# Recognition of a Pseudomonas DUF3757 protein by a helical minibinder

A loop phenylalanine is the landmark of this site on the target, a DUF3757 domain-containing protein from Pseudomonas. Beside it run strands bearing valines and isoleucines, bordered by charged side chains. The binder is a 63-residue protein with three helices. Every structure and outcome here is computed, and none has been checked by experiment.

Target sequence: MTTRMVCLFCLVLMCTTQAMARQGCPYPSSVKYIEGAFQAVGARLLWKSPKMRTQDFIDRFVGAIFVPGDGQERKNGYLEKCIYLTNRGRPVTLRYGMEEDVLNMSLVDTTYWQPATDAFGLAIYTCDDRQPDNCSFTVDESRR

Starting binder: PDKREVIEKFKEYMREYFRVKAEQGEEPDAKLLRQIIIIFARYLDDDDEDLEELLFAVAEVRQ

Predicted starting complex, target first:
């Protein structure tokens, strides 16, 4: 029954590789200005800024914000923004997916994500590493 | 919060920044300015010119 064992092994390998997909904020060089917004390709969805008129390009990464789930957990929340400055210092934010994409996200590496409080007392996590892909997270499938 | 609340809160952070600068008498900590940009950039939208102008000024602050 060697064929049966090989088939089961392949199925397990395919499942495990898909479950380990992690991503971070896109590098500035991967962000393009398309149809009035800054955009980058993510693992499954696009990163997009709000619509804005500009001739600037994305120059540097500033940081990222994760909004935690209930109980201020690093799980069951969402990465709200990846934050950049343009070549002229203009702030630009990218969102992973659209508002209608109901996404559930978790933080991956606790070294780069620190608990913080926003300006209005709400709990958040921030990441300010130089390498935007160190501000990393995983995405659960959208619930339906 | 509404745009007015965000702007007033931003002014509170900037007042604290300048207070710290005055106490130290020297170039302010660039990390503090970066934190202000991170915290307030979440409240930007596609038509928030007032907040964008304020954050742009912070990004260009020279001492």
């Amino acid at each position: 029954m060697t064929t049966r064992m090989v088939c089961l092994f392949c199925l397990v390998l395919m499942c495990t590789t898909q479950a380990m997909a992690r991503q971070g904020c896109p590098y500035p060089s991967s962000v393009k200005y398309i149809e009035g917004a800054f955009q980058a390709v993510g693992a499954r969805l696009l990163w997009k800024s709000p619509k804005m008129r500009t001739q600037d390009f994305i120059d540097r990464f500033v940081g990222a914000i994760f909004v935690p789930g209930d109980g201020q957990e690093r799980k069951n929340g969402y990465l709200e923004k990846c934050i950049y400055l343009t070549n002229r210092g203009r702030p630009v934010t990218l969102r992973y997916g659209m508002e209608e994409d109901v996404l559930n996200m978790s933080l991956v590496d606790t070294t780069y994500w620190q608990p913080a409080t926003d300006a209005f007392g709400l709990a958040i996590y921030t990441c300010d590493d130089r390498q935007p892909d160190n501000c990393s997270f995983t995405v659960d499938e959208s619930r339906r | 919060p509404d745009k007015r609340e965000v702007i007033e809160k931003f002014k509170e952070y900037m007042r604290e920044y300048f207070r710290v600068k005055a106490e130290q008498g020297e170039e302010p900590d660039a990390k503090l300015l970066r934190q202000i940009i991170i915290i307030f950039a979440r409240y930007l939208d596609d038509d928030d010119e007032d907040l964008e102008e304020l954050l742009f000024a912070v990004a260009e602050v020279r001492q």

At the start, binder helix 1 lies against the phenylalanine, target F120, and its neighbour A119, while helix 2 crosses the strands at target V62, I65 and I83. Each round edits the current lead, the best binder so far, and is compared with it.

## Helix 2 and the target's strands

Round 1 makes I37->T in helix 2, where the isoleucine only grazes target V62. In this variant, the predicted bond with the target is weaker than in the current lead. The threonine rests against V62, but the binder shifts, losing contacts with target A119 and F120 and bringing its own R62 near target R60. That rearrangement may outweigh the local gain, and the edit is dropped.

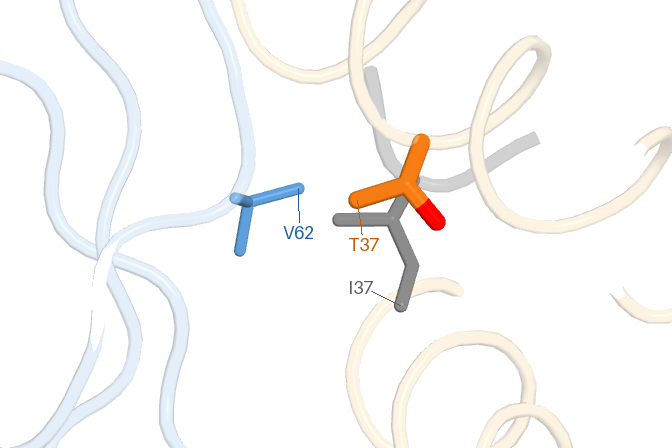
I37->T beside target V62, with the old side chain gray, the new one orange and the target's residues blue. Throughout, dashed lines are the polar contacts of just the one model drawn; the description keeps to bonds found in a majority of the models.

Round 2 combines R34->L + D46->L. Binder R34, in helix 2, touches target V62 and hydrogen-bonds to the backbone of V62 and D128; binder D46, in the following loop, brushes target P50 and K51. Per the model, binding moves upward. Binder L34 keeps the V62 contact, L46 settles on target P91 and T93, and binder L44 gains a backbone hydrogen bond to target K81. Added nonpolar packing is a plausible cause, though neither edit is isolated. Both are carried forward.

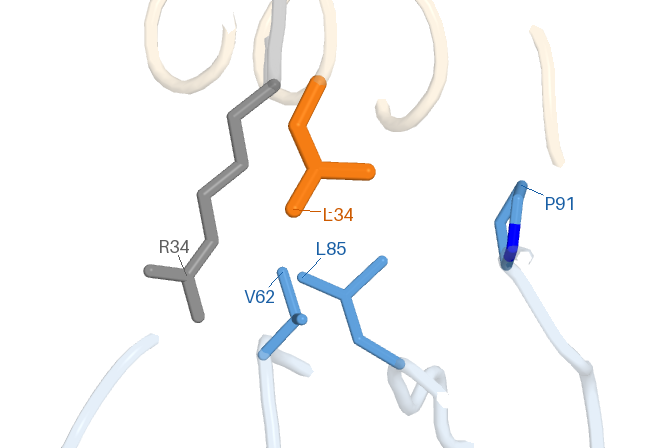
R34->L with target V62, L85 and P91, the old binder laid onto the new pose.

Round 3 tries R42->K + L51->Y + F56->R. Binder R42, in helix 2, touches target V67 and forms salt bridges with E80 and D118. In helix 3, L51 leans on target R90, and F56 has no lasting contact. After these edits, the predicted affinity is higher. The lysine gives up the E80 salt bridge but adds packing against target D118 and I124, the tyrosine spans target R90 and P91, and binder D45 pairs with target K81. Binder R56 remains unengaged. Broader packing may explain the gain, and all three edits join the current lead.

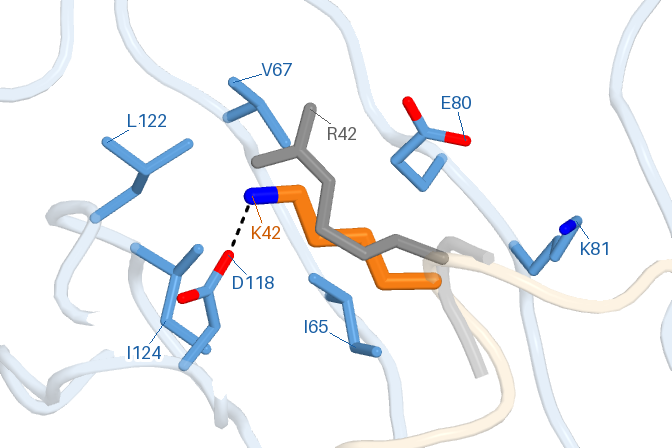
R42->K among target V67, E80, D118, I124 and their neighbours.

## The N-terminus and the phenylalanine loop

Round 4 makes P1->Q + K9->S, at the binder's tip and in helix 1. Both original residues lie against target F120. In this variant, the modelled bond with the target is far weaker than in the current lead. No reliable bound arrangement emerges, so new contacts cannot be described. Serine may be too short to cover the ring as lysine's carbon chain does, but this round cannot separate the edits. Neither is kept.

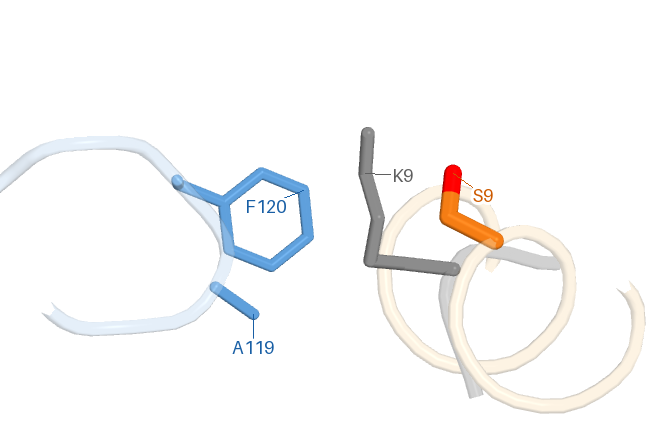
K9->S near target A119 and F120, the variant laid onto the earlier design's pose.

Round 5 takes P1->Q alone, replacing the proline that touches target F120. Computed binding moves neither up nor down to any clear degree. Glutamine also reaches the ring, which suggests that the previous loss stems from K9->S, alone or in combination. The current lead retains proline.

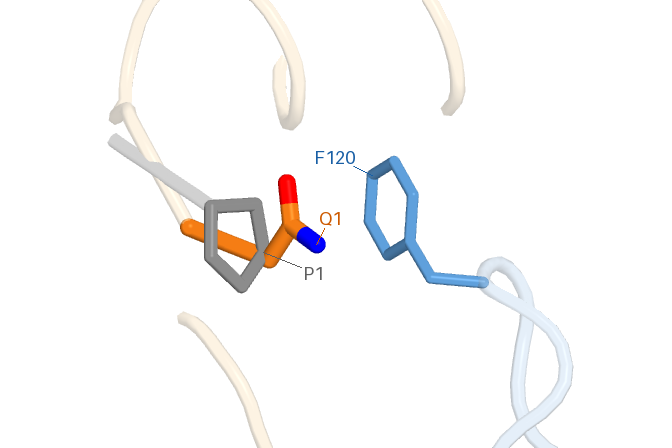
P1->Q beside target F120.

## Helix 2, the connecting loop and the start of helix 3

Round 6 pairs L34->Q + D48->Q. Binder L34 sits on target V62. Binder D48, in helix 3, touches target M52, hydrogen-bonds to the backbone of R53 and forms a salt bridge with R90. After the edits, the expected affinity is lower. Binder Q34 still meets V62, while Q48 holds only a hydrogen bond to target R90. The lost charge pair and a polar group placed against valine could both contribute. The pair is set aside.

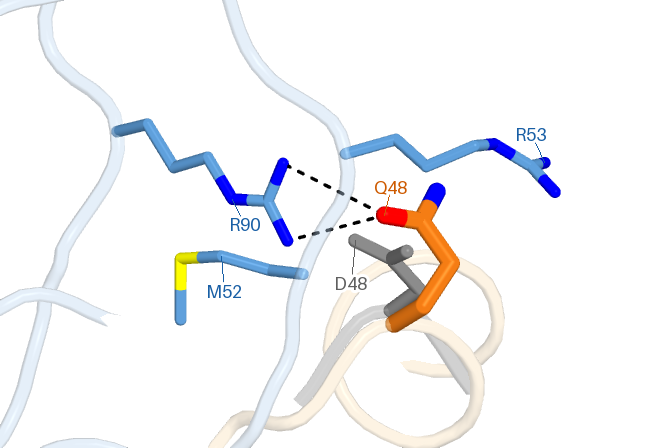
D48->Q with target M52, R53 and R90.

Round 7 makes I38->V + L46->R + D48->K. Binder I38, in helix 2, nestles among target V62, I65, I83 and T126; binder L46 covers target P91 and T93; binder D48 engages target M52, R53 and R90. The predicted bond with the target is far weaker than in the current lead, and the binder has no dependable placement. Positive charges probably clash with this basic region, and valine may underfill the hydrophobic patch, but their shares are unknown. The current lead stands.

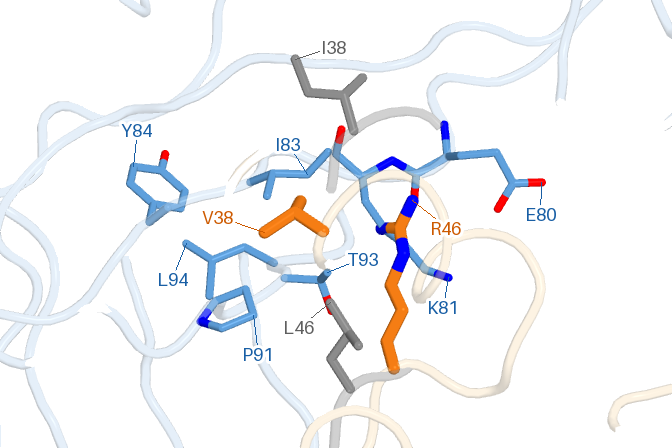
I38->V + L46->R near target K81, I83, P91 and T93, the variant laid onto the earlier design's pose.

Round 8 applies D48->W alone, replacing the aspartate held by target M52, R53 and R90. Per the model, binding moves sharply downward. Tryptophan loses those contacts and merely skims target K51. The single edit shows that this position matters to the prediction, presumably because a small carboxylate can both accept a backbone hydrogen bond and pair with arginine, which a bulky indole cannot. Aspartate stays.

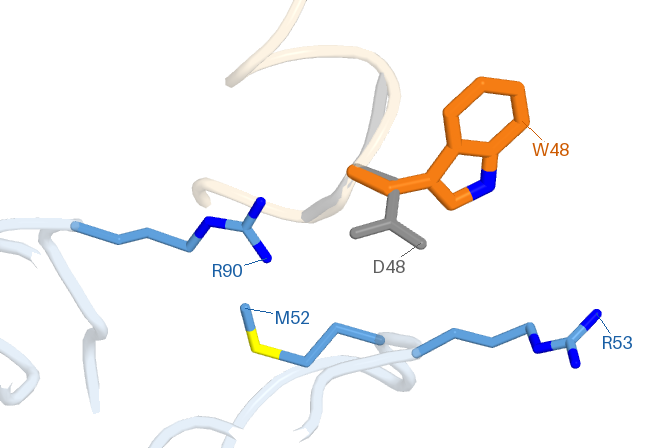
D48->W with target M52, R53 and R90.

## The early turns of helices 1 and 2

Round 9 makes E5->D in helix 1, where glutamate has only a glancing contact with target F120. The predicted affinity is about the same. Aspartate is equally marginal, as might be expected of a conservative edit at the rim, and a new backbone hydrogen bond between binder K42 and target K81 brings no evident benefit. The edit is not adopted.

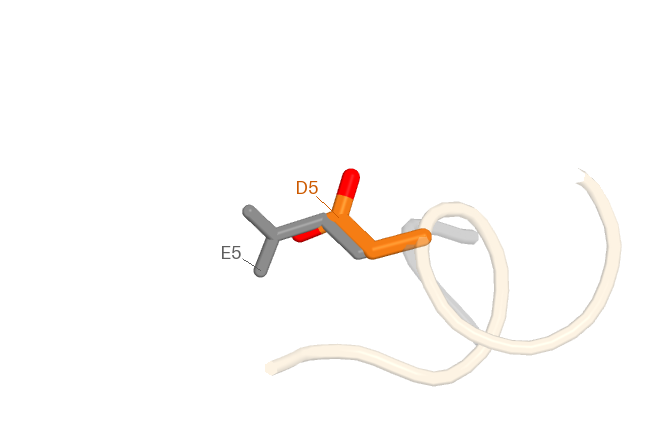
E5->D, with no target residue near enough to be drawn.

Round 10 makes D29->A early in helix 2, at a position without sustained target contact. In this variant, the computed bond with the target is stronger than in the current lead. Alanine makes no sustained contact either, so the contacts do not explain the gain. An effect on helix stability or overall charge is possible. The edit is carried forward.

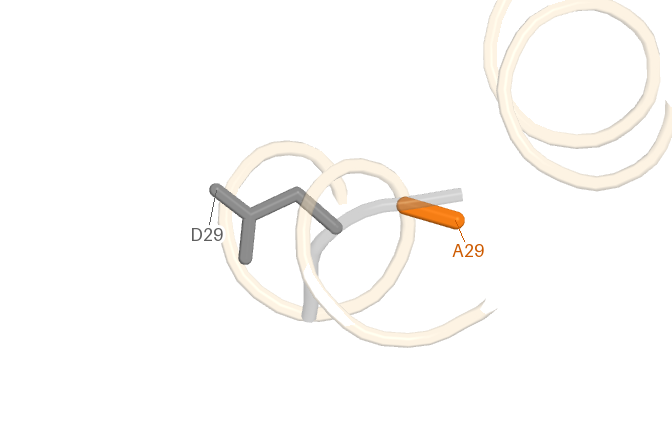
D29->A, with no target residue within drawing range.

## The central helix and its flanks

Round 11 combines I39->A + A41->E + D48->N. In helix 2, I39 touches target D118 and A119, while A41 lies on target I83 and makes a backbone hydrogen bond to K81. Binder D48 now forms salt bridges with both target R53 and R90. Modelled binding moves steeply downward. The alanine and asparagine retain only faint contacts, and the glutamate pairs with target K81 but sits near the like charge of E80. Lost packing, repulsion and lost salt bridges are all plausible causes. None of the edits is kept.

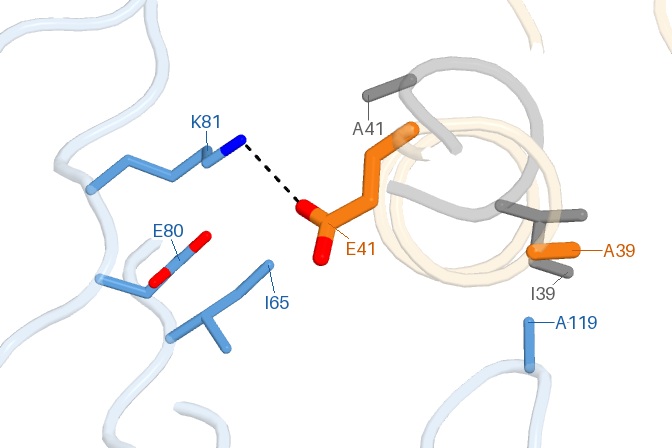
A41->E + I39->A with target I65, E80, K81 and A119, the old binder laid onto the new pose.

Round 12 tries E5->T + Y13->F in helix 1, where E5 grazes target F120 and Y13 rests on target A119. The expected affinity is essentially unchanged. Threonine fits against F120 and phenylalanine preserves the A119 contact, while binder Q35 loses its hydrogen bond to target D128. The tyrosine hydroxyl appears dispensable, although small effects could cancel. The current lead stays as it is.

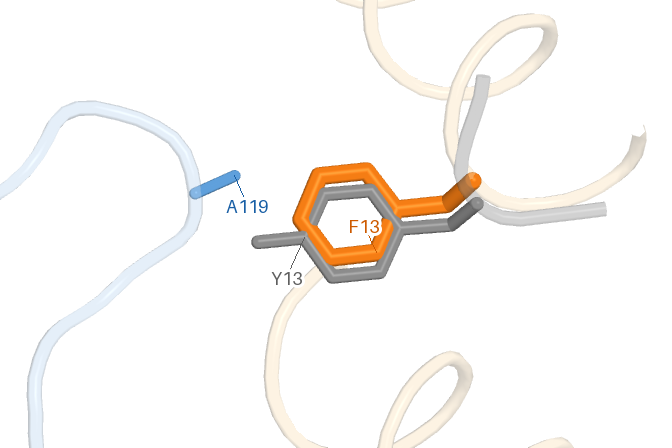
Y13->F beside target A119.

Round 13 makes D47->I in the loop before helix 3, where aspartate lies against target P50. The predicted bond with the target is far weaker than in the current lead. Isoleucine finds no stable partner. Despite new contacts elsewhere, helix 2 loses packing on target G63 and V67, along with the backbone hydrogen bond from binder A41 to target K81. Aspartate often caps the start of a helix, so it may help set the geometry here. It is retained.

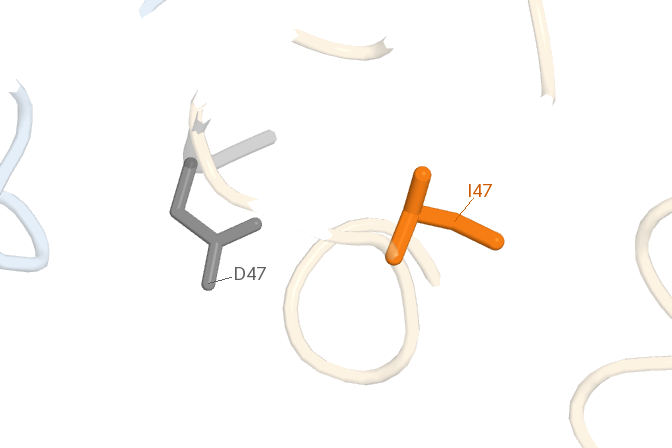
D47->I, the old binder laid onto the new pose, with no target residue close enough to be drawn.

Round 14 pairs I37->W + D48->W. Binder I37 lightly touches target I83, L85 and P91, and binder D48 holds target M52, R53 and R90. Per the model, binding moves far downward. Binder W37 packs against target P91, but W48 only brushes target K51 and R53. Since D48->W alone is predicted to be very costly, it probably accounts for this loss, leaving the effect of W37 uncertain. Both edits are dropped.

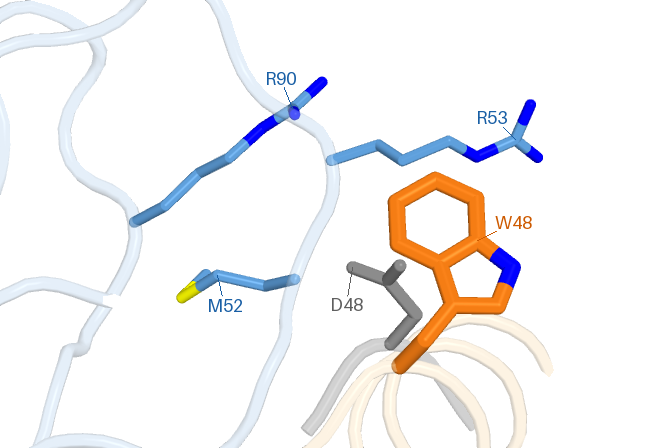
D48->W shown against target M52, R53 and R90.

Round 15 makes M14->Y in helix 1, where methionine has no regular contact with the target. The computed affinity is about the same. Tyrosine likewise stays out of the interface, which probably explains the indifference. The current lead keeps methionine.

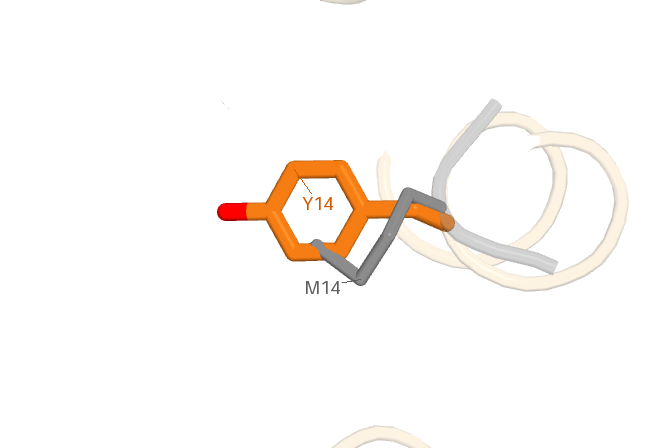
M14->Y, with no target residue near enough to appear.

## The connecting loop and the edges of the site

Round 16 makes Q35->R + D45->R. Binder Q35, in helix 2, hydrogen-bonds to target D128; binder D45, in the loop, has salt bridges with target K81 and R95 and a backbone hydrogen bond to T93. The modelled bond with the target is about as strong as in the current lead. Binder R35 touches and hydrogen-bonds to target T126, while R45 reaches target P50 and keeps the backbone bond. The salt bridges may be worth little, or the new contacts may compensate. Neither edit is adopted.

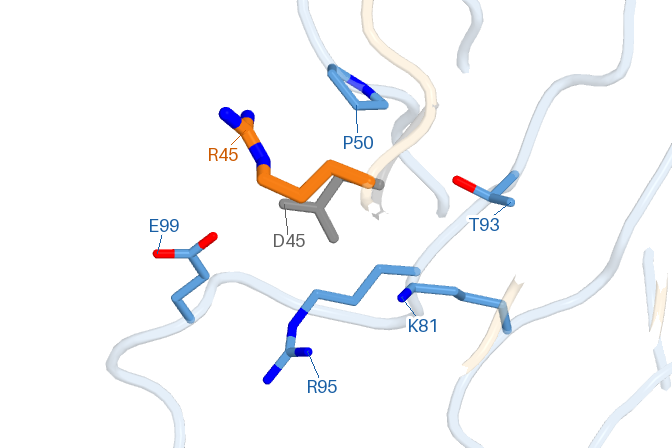
D45->R among target P50, K81, T93, R95 and E99.

Round 17 combines V6->A + L34->A + D48->N, one edit in each helix. The old residues meet target F120, V62 and the M52, R53 and R90 cluster, respectively. Predicted binding moves sharply downward. Both alanines scarcely reach their partners, asparagine only skims target K51, and the connecting loop loses backbone hydrogen bonds to target K81 and T93. Several supports seem to loosen together, so no single edit can be blamed. The variant is set aside.

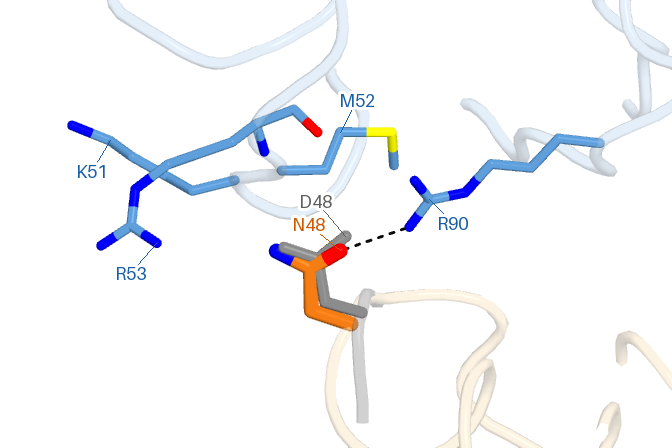
D48->N with target K51, M52, R53 and R90.

Round 18 tries Y43->L + L46->M. Binder Y43, ending helix 2, hydrogen-bonds to target D118 and touches both D118 and F120; binder L46 covers target P91 and T93. The predicted affinity is about the same. Leucine keeps only the F120 contact, while methionine preserves the packing and gains a backbone hydrogen bond to target R90. Gains around the loop may offset losses around target D118. The current lead is unchanged.

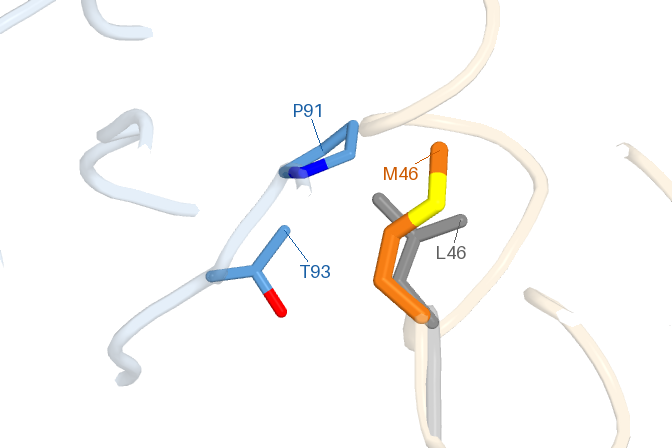
L46->M beside target P91 and T93.

## The interface as a whole

The best design of the series is the one from round 10, carrying D29->A + R34->L + R42->K + D46->L + L51->Y + F56->R. Its interface is modelled with confidence, and its predicted binding ranks far above that of the starting binder.

Final binder: PDKREVIEKFKEYMREYFRVKAEQGEEPAAKLLLQIIIIFAKYLDLDDEDYEELLRAVAEVRQ

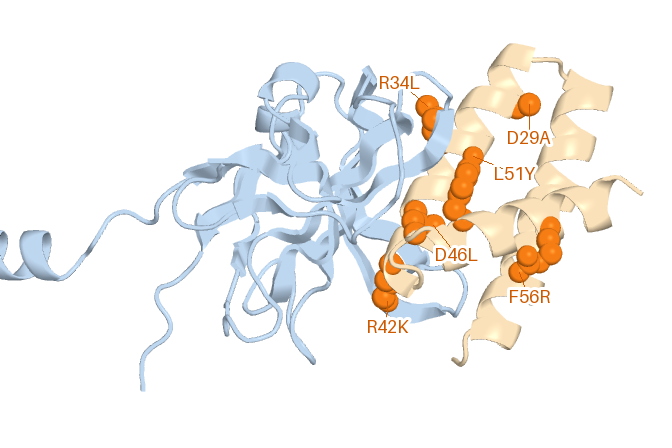
The whole final complex, with the target pale blue, the binder pale orange and the side chains that differ from the start as orange spheres.

The predictions favor a hydrophobic helix face across the target's strands, with binder L34, I38 and a small A41 over target V62 and I83, and binder I39 beside target A119. They also favor designs in which binder K42 pairs with target D118, leucine or methionine at position 46 covers target P91 and T93, and binder Y51 lies along target R90. Around target F120, they point to side chains large enough to meet the ring, such as binder V6 and especially K9. Most of these preferences come from combined edits and remain inferences.

The clearest evidence from single edits concerns two binder aspartates: D47, which may shape the loop, and D48, which engages target R53 and R90. Every variant that replaces either is predicted to bind less well. Alanine is also favored over aspartate at binder position 29, and isoleucine over threonine at 37, while positions 1, 5, 13, 14, 35, 43 and 45 tolerate the edits tried. The predictions argue against trimming several packing side chains at once, placing an acid beside target E80, and above all giving up the small, negatively charged residues at the start of helix 3.